Student: A lone arginine stands among the leucines of this site on the Streptomyces anti-anti-sigma factor, our target.

The target's sequence is: MSLNSIELARQDRVAVVTLRHDIDLENGSEVTAAFQRARTESGTEATLLDLAELTFADSALLNLILLARAEHEQAQRPFVLCGPLHSAIQRLFEITGVIDILIVADTHEDGLRQLNKLLDG

The starting minibinder, of 81 residues, is: HKEYKEGLKVLIDLLEQQKEKYGLSDKEMLNHLKELLSSLADFFESAGVEEAYEFFKEYADAVEENKDKPSEFIKKLRELQ

In silico complex, binder last:
């Protein structure tokens, strides 16, 4: 269990929320707080959710991601995810059908490029 | 065409694992299931995927209608698979 499971950082005008290792009910409130802080991070206009180091999640995380997406949509703030997704996370997104709708970039760098395109358009 | 029943089965399996891990009651498990189904319904409604919206909304409503008999309802959900 790592103290760095949930990180909020800033890359230029993009707030970056990074989830690592295991995310479940035990740390779900910290994920919610990170999403809330990301949406209001001064000097940022978009949020990248980086899942490349996430190895376990339960249905609680899926719910939190869907809620975060809805809140970003209401704020007209771009919200993009990035992988590579661990196979368990990929399967969860696939079986629920959310993978076909969510914007999930292949890498962190691709996610930033997609967000910058959305902000510049 | 996606099979939403298969997705629901996986979600129920995951929630039962959560229930065991955290010592949740059947009622607490159903509360989490309802939250997730409602979030999925809202997500697909926003995305314009009406078939998925109706499916997940129907099950979210069914969980709410059966919250007084949670163990019985969980058994019914697993029998639909």
């Amino acid at each position: 269990m790592s103290l760095n499971s949930i990180e909020l950082a800033r890359q230029d005008r993009v707030a970056v929320v990074t989830l690592r290792h295991d995310i479940d009910l035990e740390n779900g409130s910290e994920v919610t707080a990170a999403f809330q802080r990301a949406r209001t991070e001064s000097g940022t206009e978009a949020t990248l959710l980086d899942l490349a180091e996430l190895t376990f999640a339960d249905s609680a995380l899926l719910n939190l991601i869907l809620l975060a997406r809805a809140e970003h949509e209401q704020a007209q703030r771009p919200f993009v995810l990035c992988g590579p997704l661990h196979s368990a996370i990929q399967r969860l997104f696939e079986i629920t059908g959310v993978i076909d709708i969510l914007i999930v970039a292949d890498t962190h760098e691709d996610g930033l490029r997609q967000l910058n395109k959305l902000l510049d358009g | 065409h996606k099979e939403y029943k298969e997705g629901l089965k996986v979600l129920i399996d995951l929630l039962e694992q959560q229930k065991e891990k955290y010592g949740l009651s059947d009622k607490e498990m159903l509360n989490h299931l309802k939250e997730l189904l409602s979030s999925l319904a809202d997500f697909f409604e926003s995305a314009g995927v009406e078939e998925a919206y109706e499916f997940f909304k129907e099950y979210a409503d069914a969980v709410e209608e059966n919250k007084d008999k949670p163990s019985e309802f969980i058994k019914k959900l697993r029998e639909l698979q």

What kind of evidence do we have?

Tutor: Every structure and binding outcome here is a computational estimate, and none has been measured. Each candidate is made from the working design, the best so far, and compared with it.

Student: What does E35Q, in the binder's second helix, do?

Tutor: Predicted affinity stays about the same. Glu35 only grazes the target's Asn63, as does the neutral glutamine, so the charge seems to matter little.

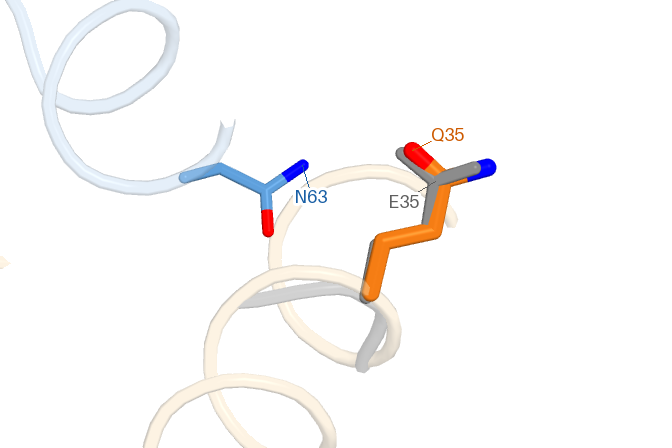
E35Q beside the target's Asn63, with the old side chain gray, the new one orange and target residues blue. Each close-up shows one of several predicted models, with close polar atoms joined by dashes; some don't hold up in repeat predictions, and the text doesn't count them.

Student: And E3R, in the first helix?

Tutor: By the model, binding is about as likely as before. Glu3 has no stable partner, whereas arginine forms a salt bridge with the target's Asp100 and a hydrogen bond to its Glu94 backbone. Competition from water may leave such bonds little net value.

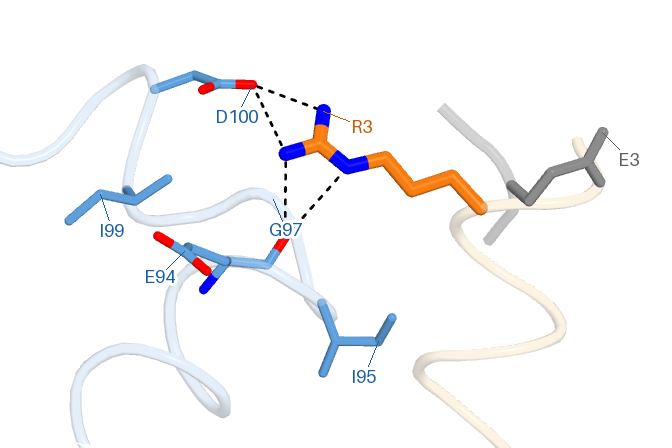
E3R with the target's Glu94, Ile95, Gly97, Ile99 and Asp100.

Student: What about K2L, next door?

Tutor: It leaves predicted binding essentially unchanged. Lys2 pairs with the target's Asp100, hydrogen-bonds to its Glu94 backbone and rests against Gly97. Leucine gives all that up, so these contacts appear dispensable.

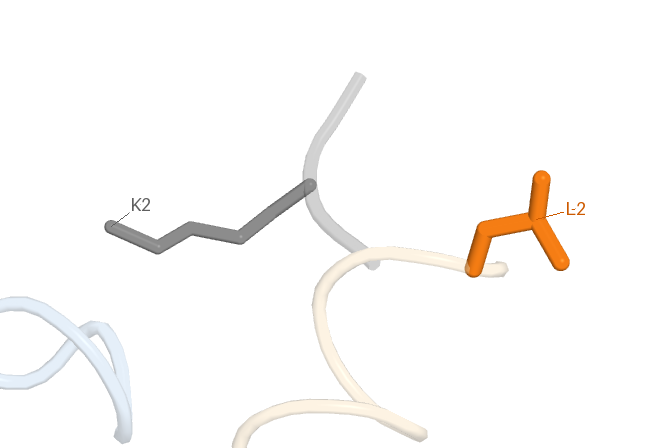
K2L, with the old binder laid onto the new pose and no target residue near enough to draw.

Student: Suppose K2R comes with F44S, in the second helix?

Tutor: Predicted affinity falls sharply. The binder's Phe44 lies against the target's Gly97 and Val98, and small, polar serine probably cannot replace that ring. However, the candidate cannot be placed reliably, so its contacts are unknown and the two effects cannot be separated.

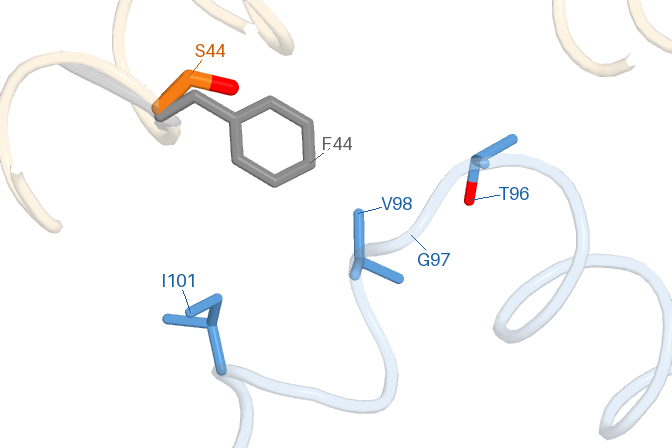
F44S laid onto the earlier pose, with the target's Thr96, Gly97, Val98 and Ile101.

Student: How does L15Y, in the first helix, fare?

Tutor: It is predicted neither to improve nor to impair binding. Leu15 just brushes the target's Ser59, while tyrosine presses against it and adds a hydrogen bond. The binder's Leu40 also reaches the target's Thr96, yet the added contacts bring no clear benefit.

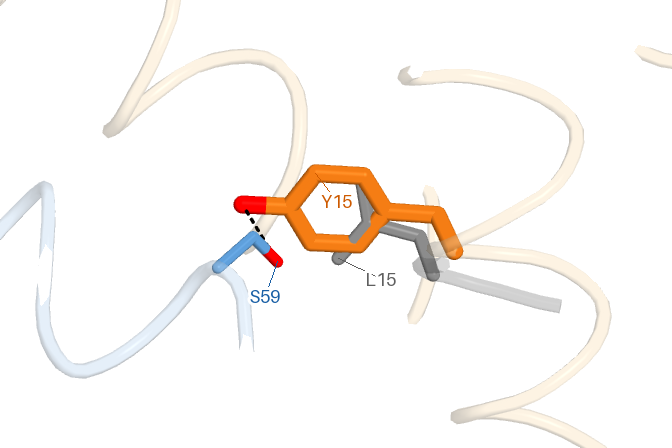
L15Y next to the target's Ser59.

Student: What about K21I with H32E, one in each helix?

Tutor: This candidate is less likely to bind, by the model. Isoleucine loses Lys21's salt bridge to the target's Asp24, and the binder's Tyr22 moves its hydrogen bond from Asp24 to Asp58. Histidine and glutamate at 32 both skim the target's Leu25. Removing a positive charge and adding a negative one plausibly suits this acidic patch poorly, though either change could be responsible.

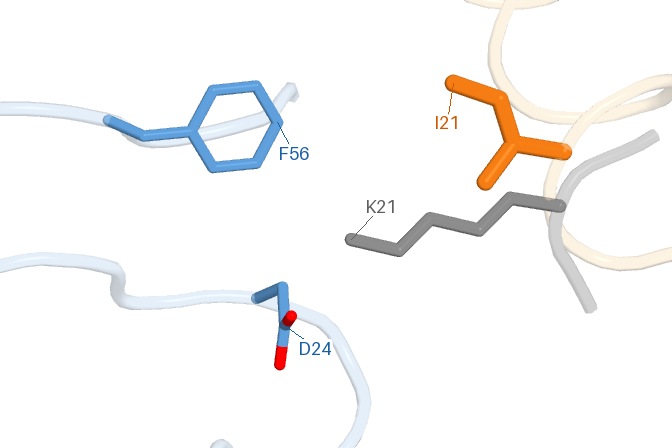
K21I with the target's Asp24 and Phe56.

Student: And K2N together with F43Y?

Tutor: The pair is predicted to weaken binding greatly. Phe43, in the binder's second helix, nestles among the target's Leu66, Arg69, Val98, Ile101 and Leu102. Tyrosine's hydroxyl may be crowded or lack a partner in that largely oily hollow. This is an inference, since Lys2 changes too and no dependable pose emerges.

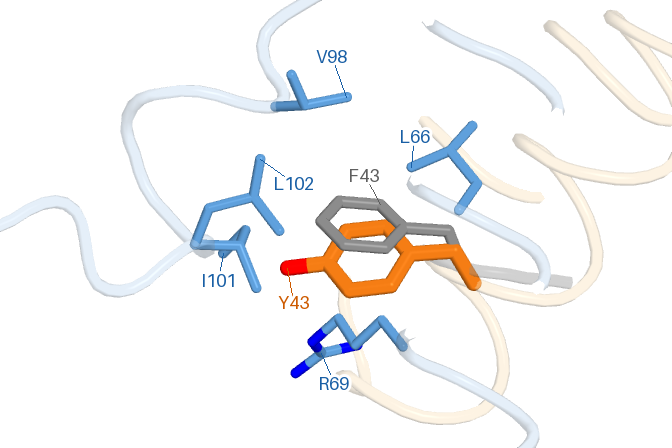
F43Y laid onto the earlier pose, among the target's Leu66, Arg69, Val98, Ile101 and Leu102.

Student: What happens with G7Y and F44S?

Tutor: Binding becomes far less likely, by the model, and the new contacts are uncertain. Gly7, in the binder's first helix, scarcely meets the target's Ile95, but a tyrosine might not fit where there is so little side chain to replace. Losing the Phe44 ring is again a suspect.

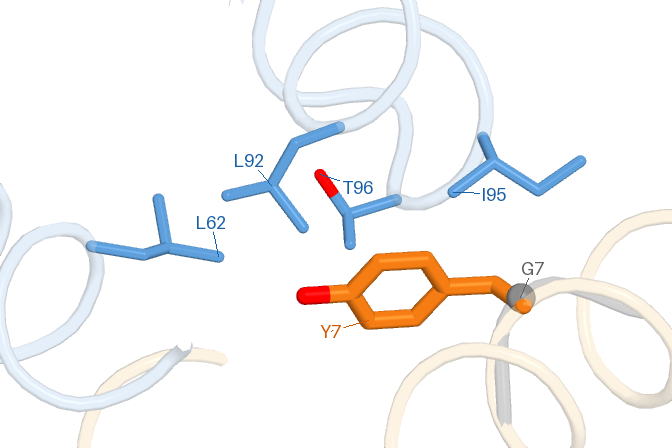
G7Y laid onto the earlier pose, with the target's Leu62, Leu92, Ile95 and Thr96.

Student: And G7W with F44T, at the same positions?

Tutor: Predicted affinity drops steeply, with no trustworthy arrangement of the complex. Tryptophan could crowd the interface, while threonine is probably too short and polar to cover the target's Gly97 and Val98.

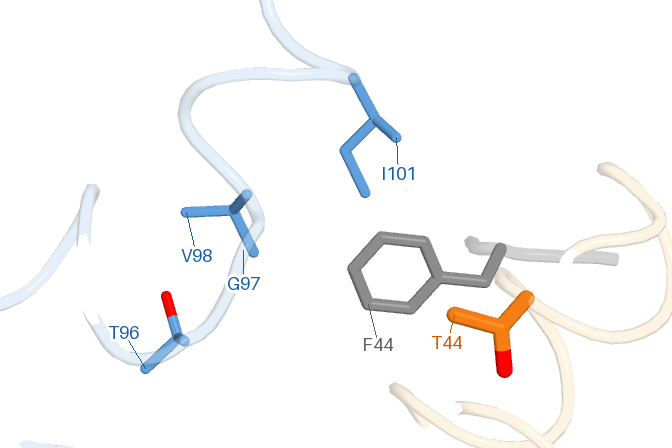
F44T with the target's Thr96, Gly97, Val98 and Ile101.

Student: What if F44T is paired with L14V?

Tutor: That is predicted to impair binding severely. Leu14, in the binder's first helix, only grazes the target's Leu92, and the new contacts cannot be assigned. No candidate changes Phe44 alone, but its loss is common to large setbacks with different companions, which suggests the ring matters.

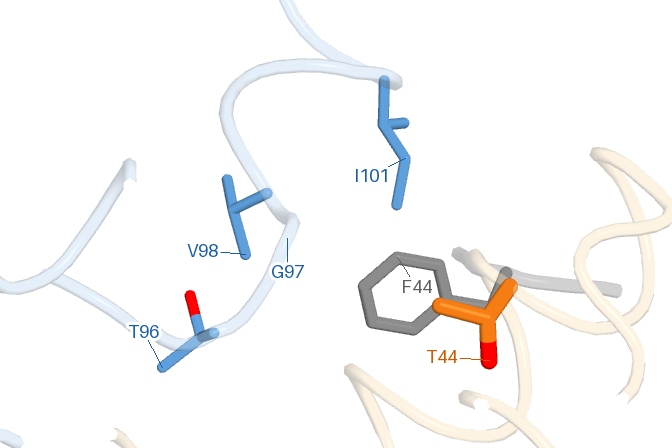
F44T beside the target's Thr96, Gly97, Val98 and Ile101.

Student: How about L14I with F43W?

Tutor: By the model, this candidate is much less likely to bind. Its pose is unresolved, but tryptophan's double ring may be too large for the hollow that holds Phe43. A contribution from Ile14 remains possible.

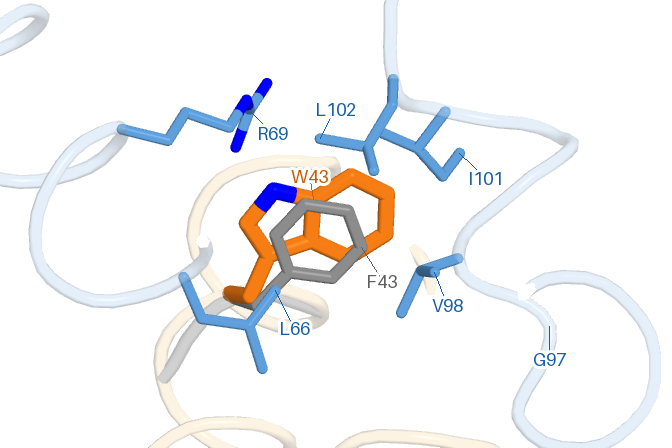
F43W laid onto the earlier pose, with the target's Leu66, Arg69, Val98, Ile101 and Leu102.

Student: What does L40W, in the second helix, do alone?

Tutor: Predicted affinity falls a long way. Leu40 rests on the target's Leu66, and tryptophan additionally reaches Leu92, Phe93, Thr96 and Val98. But the binder's Val10 and Leu11 leave the target's Ile95 and Thr96 for Leu92, the binder's Phe44 picks up Thr96, and its Lys21 loses the salt bridge. The bulky ring seems to shift the whole binder, so touching more residues need not mean fitting better.

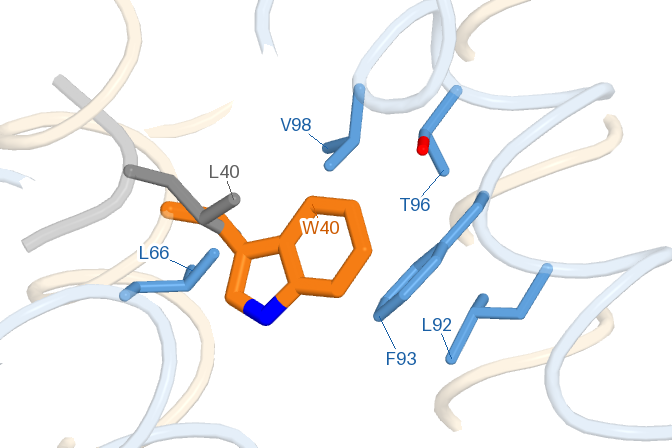
L40W among the target's Leu66, Leu92, Phe93, Thr96 and Val98.

Student: What about E6F and Q18M, both in the first helix?

Tutor: Together they are predicted to strengthen binding, and this candidate replaces the starting sequence as the working design. Glu6 lies against the target's Ile95, whereas phenylalanine finds no steady partner. Gln18 touches the target's Asp58 and hydrogen-bonds to Ser59; methionine instead settles against the target's Leu25, as does Leu24 from a binder loop. Covering that leucine with nonpolar side chains may explain the gain, although neither change is isolated.

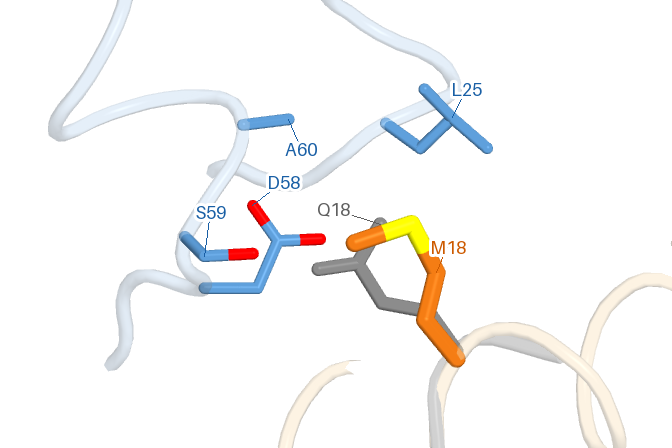
Q18M with the target's Leu25, Asp58, Ser59 and Ala60.

Student: And Y22H, a turn further along?

Tutor: Predicted affinity rises, so His22 joins Phe6 and Met18 in the working design. Tyrosine hydrogen-bonds to the target's Asp24 and contacts Leu25 and Glu26; histidine fits against all of them without that bond. The binder's Leu15 now meets the target's Ser59, and its His32 meets Leu25, so the smaller ring may allow a closer approach.

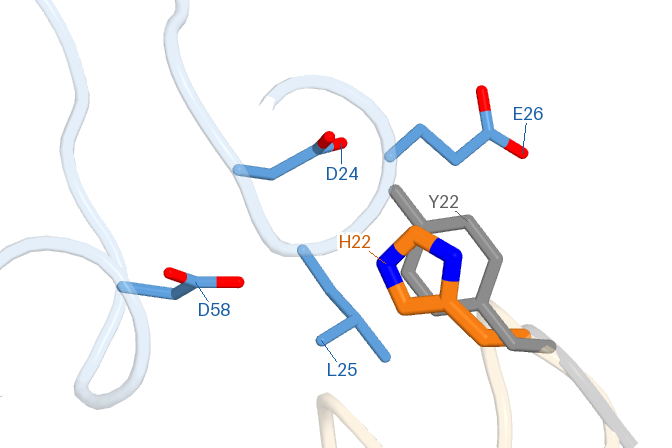
Y22H with the target's Asp24, Leu25, Glu26 and Asp58.

Student: What comes of E3R with F43L?

Tutor: Predicted binding holds about level, and neither change is kept. Position 3 has no stable contact before or after. Leu43 retains the target's Arg69, Val98 and Ile101 but lets go of Leu66 and Leu102. The binder's His32, Leu40 and Phe44 also lose touch with the target's Leu25, Thr96 and Val98, respectively. The contacts don't explain why this costs so little, though a compact nonpolar residue may fit where larger rings cannot.

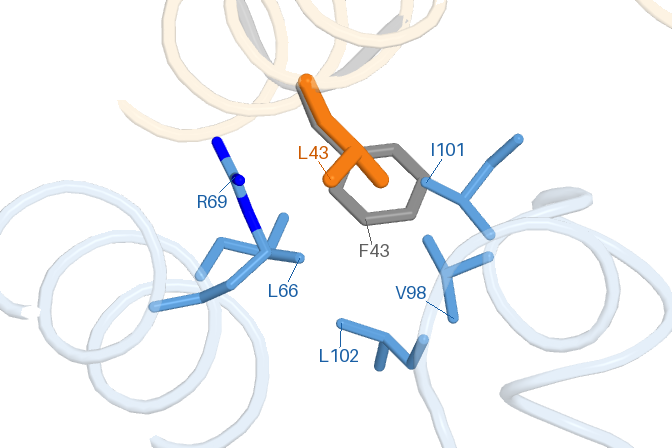
F43L among the target's Leu66, Arg69, Val98, Ile101 and Leu102.

Student: And E35Q with K67L?

Tutor: There is no clear shift in predicted affinity, so the working design stands. Position 35 still skims the target's Asn63, and position 67, in a binder loop, has no steady target contact with either side chain. The binder's Leu15 slips off the target's Ser59 at no evident cost.

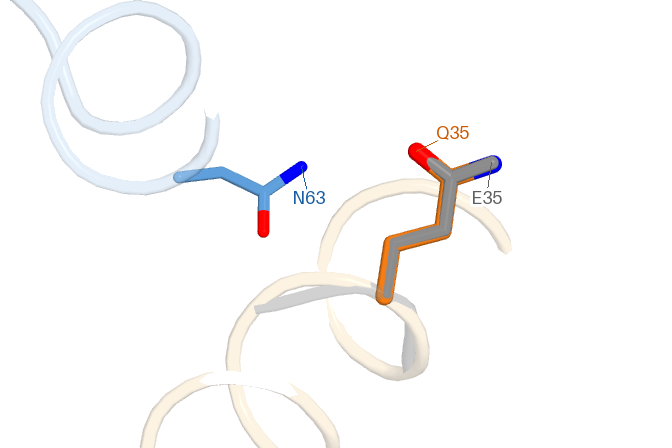
E35Q next to the target's Asn63.

Student: Which design is best overall?

Tutor: The one carrying E6F, Q18M and Y22H. By the model, it is far more likely to bind than the start, and its interface is predicted with confidence.

Its sequence is: HKEYKFGLKVLIDLLEQMKEKHGLSDKEMLNHLKELLSSLADFFESAGVEEAYEFFKEYADAVEENKDKPSEFIKKLRELQ

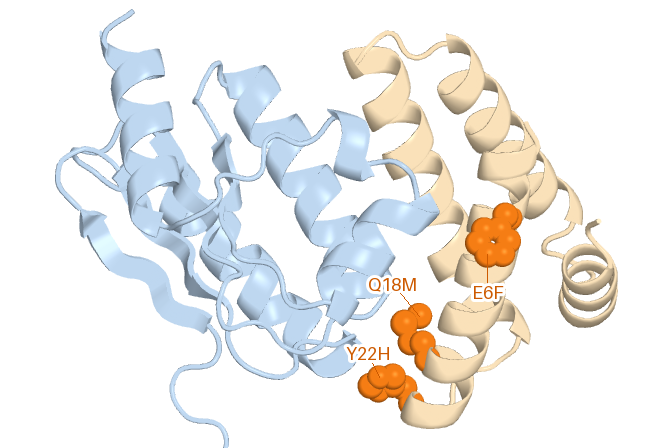
The final complex, with the target pale blue, the binder pale orange and the side chains that differ from the start as orange spheres.

Student: So what does this target want from a binder?

Tutor: The predictions favor a nonpolar face on the binder's second helix: Leu36 and Leu40 against the target's Leu62 and Leu66, phenylalanine or leucine at 43 beside its Arg69, and Phe44 over its Gly97 and Val98. Alongside, the binder's Ser39 and Ser46 hydrogen-bond to the target's Asn63 and Glu73, though these serines and Leu36 are never varied.

Around the target's Leu25, they favor a binder with histidine at 22 and methionine at 18, the latter seen only with Phe6. Keeping Lys21 opposite the target's Asp24 also looks useful, while the substitutions at binder positions 3, 15, 35 and 67 appear to offer little.

They argue against tryptophan at 40 and, less certainly because the changes come in pairs, against small polar residues at 44, tyrosine or tryptophan at 7 or 43, and a more negative binder surface facing the acidic patch.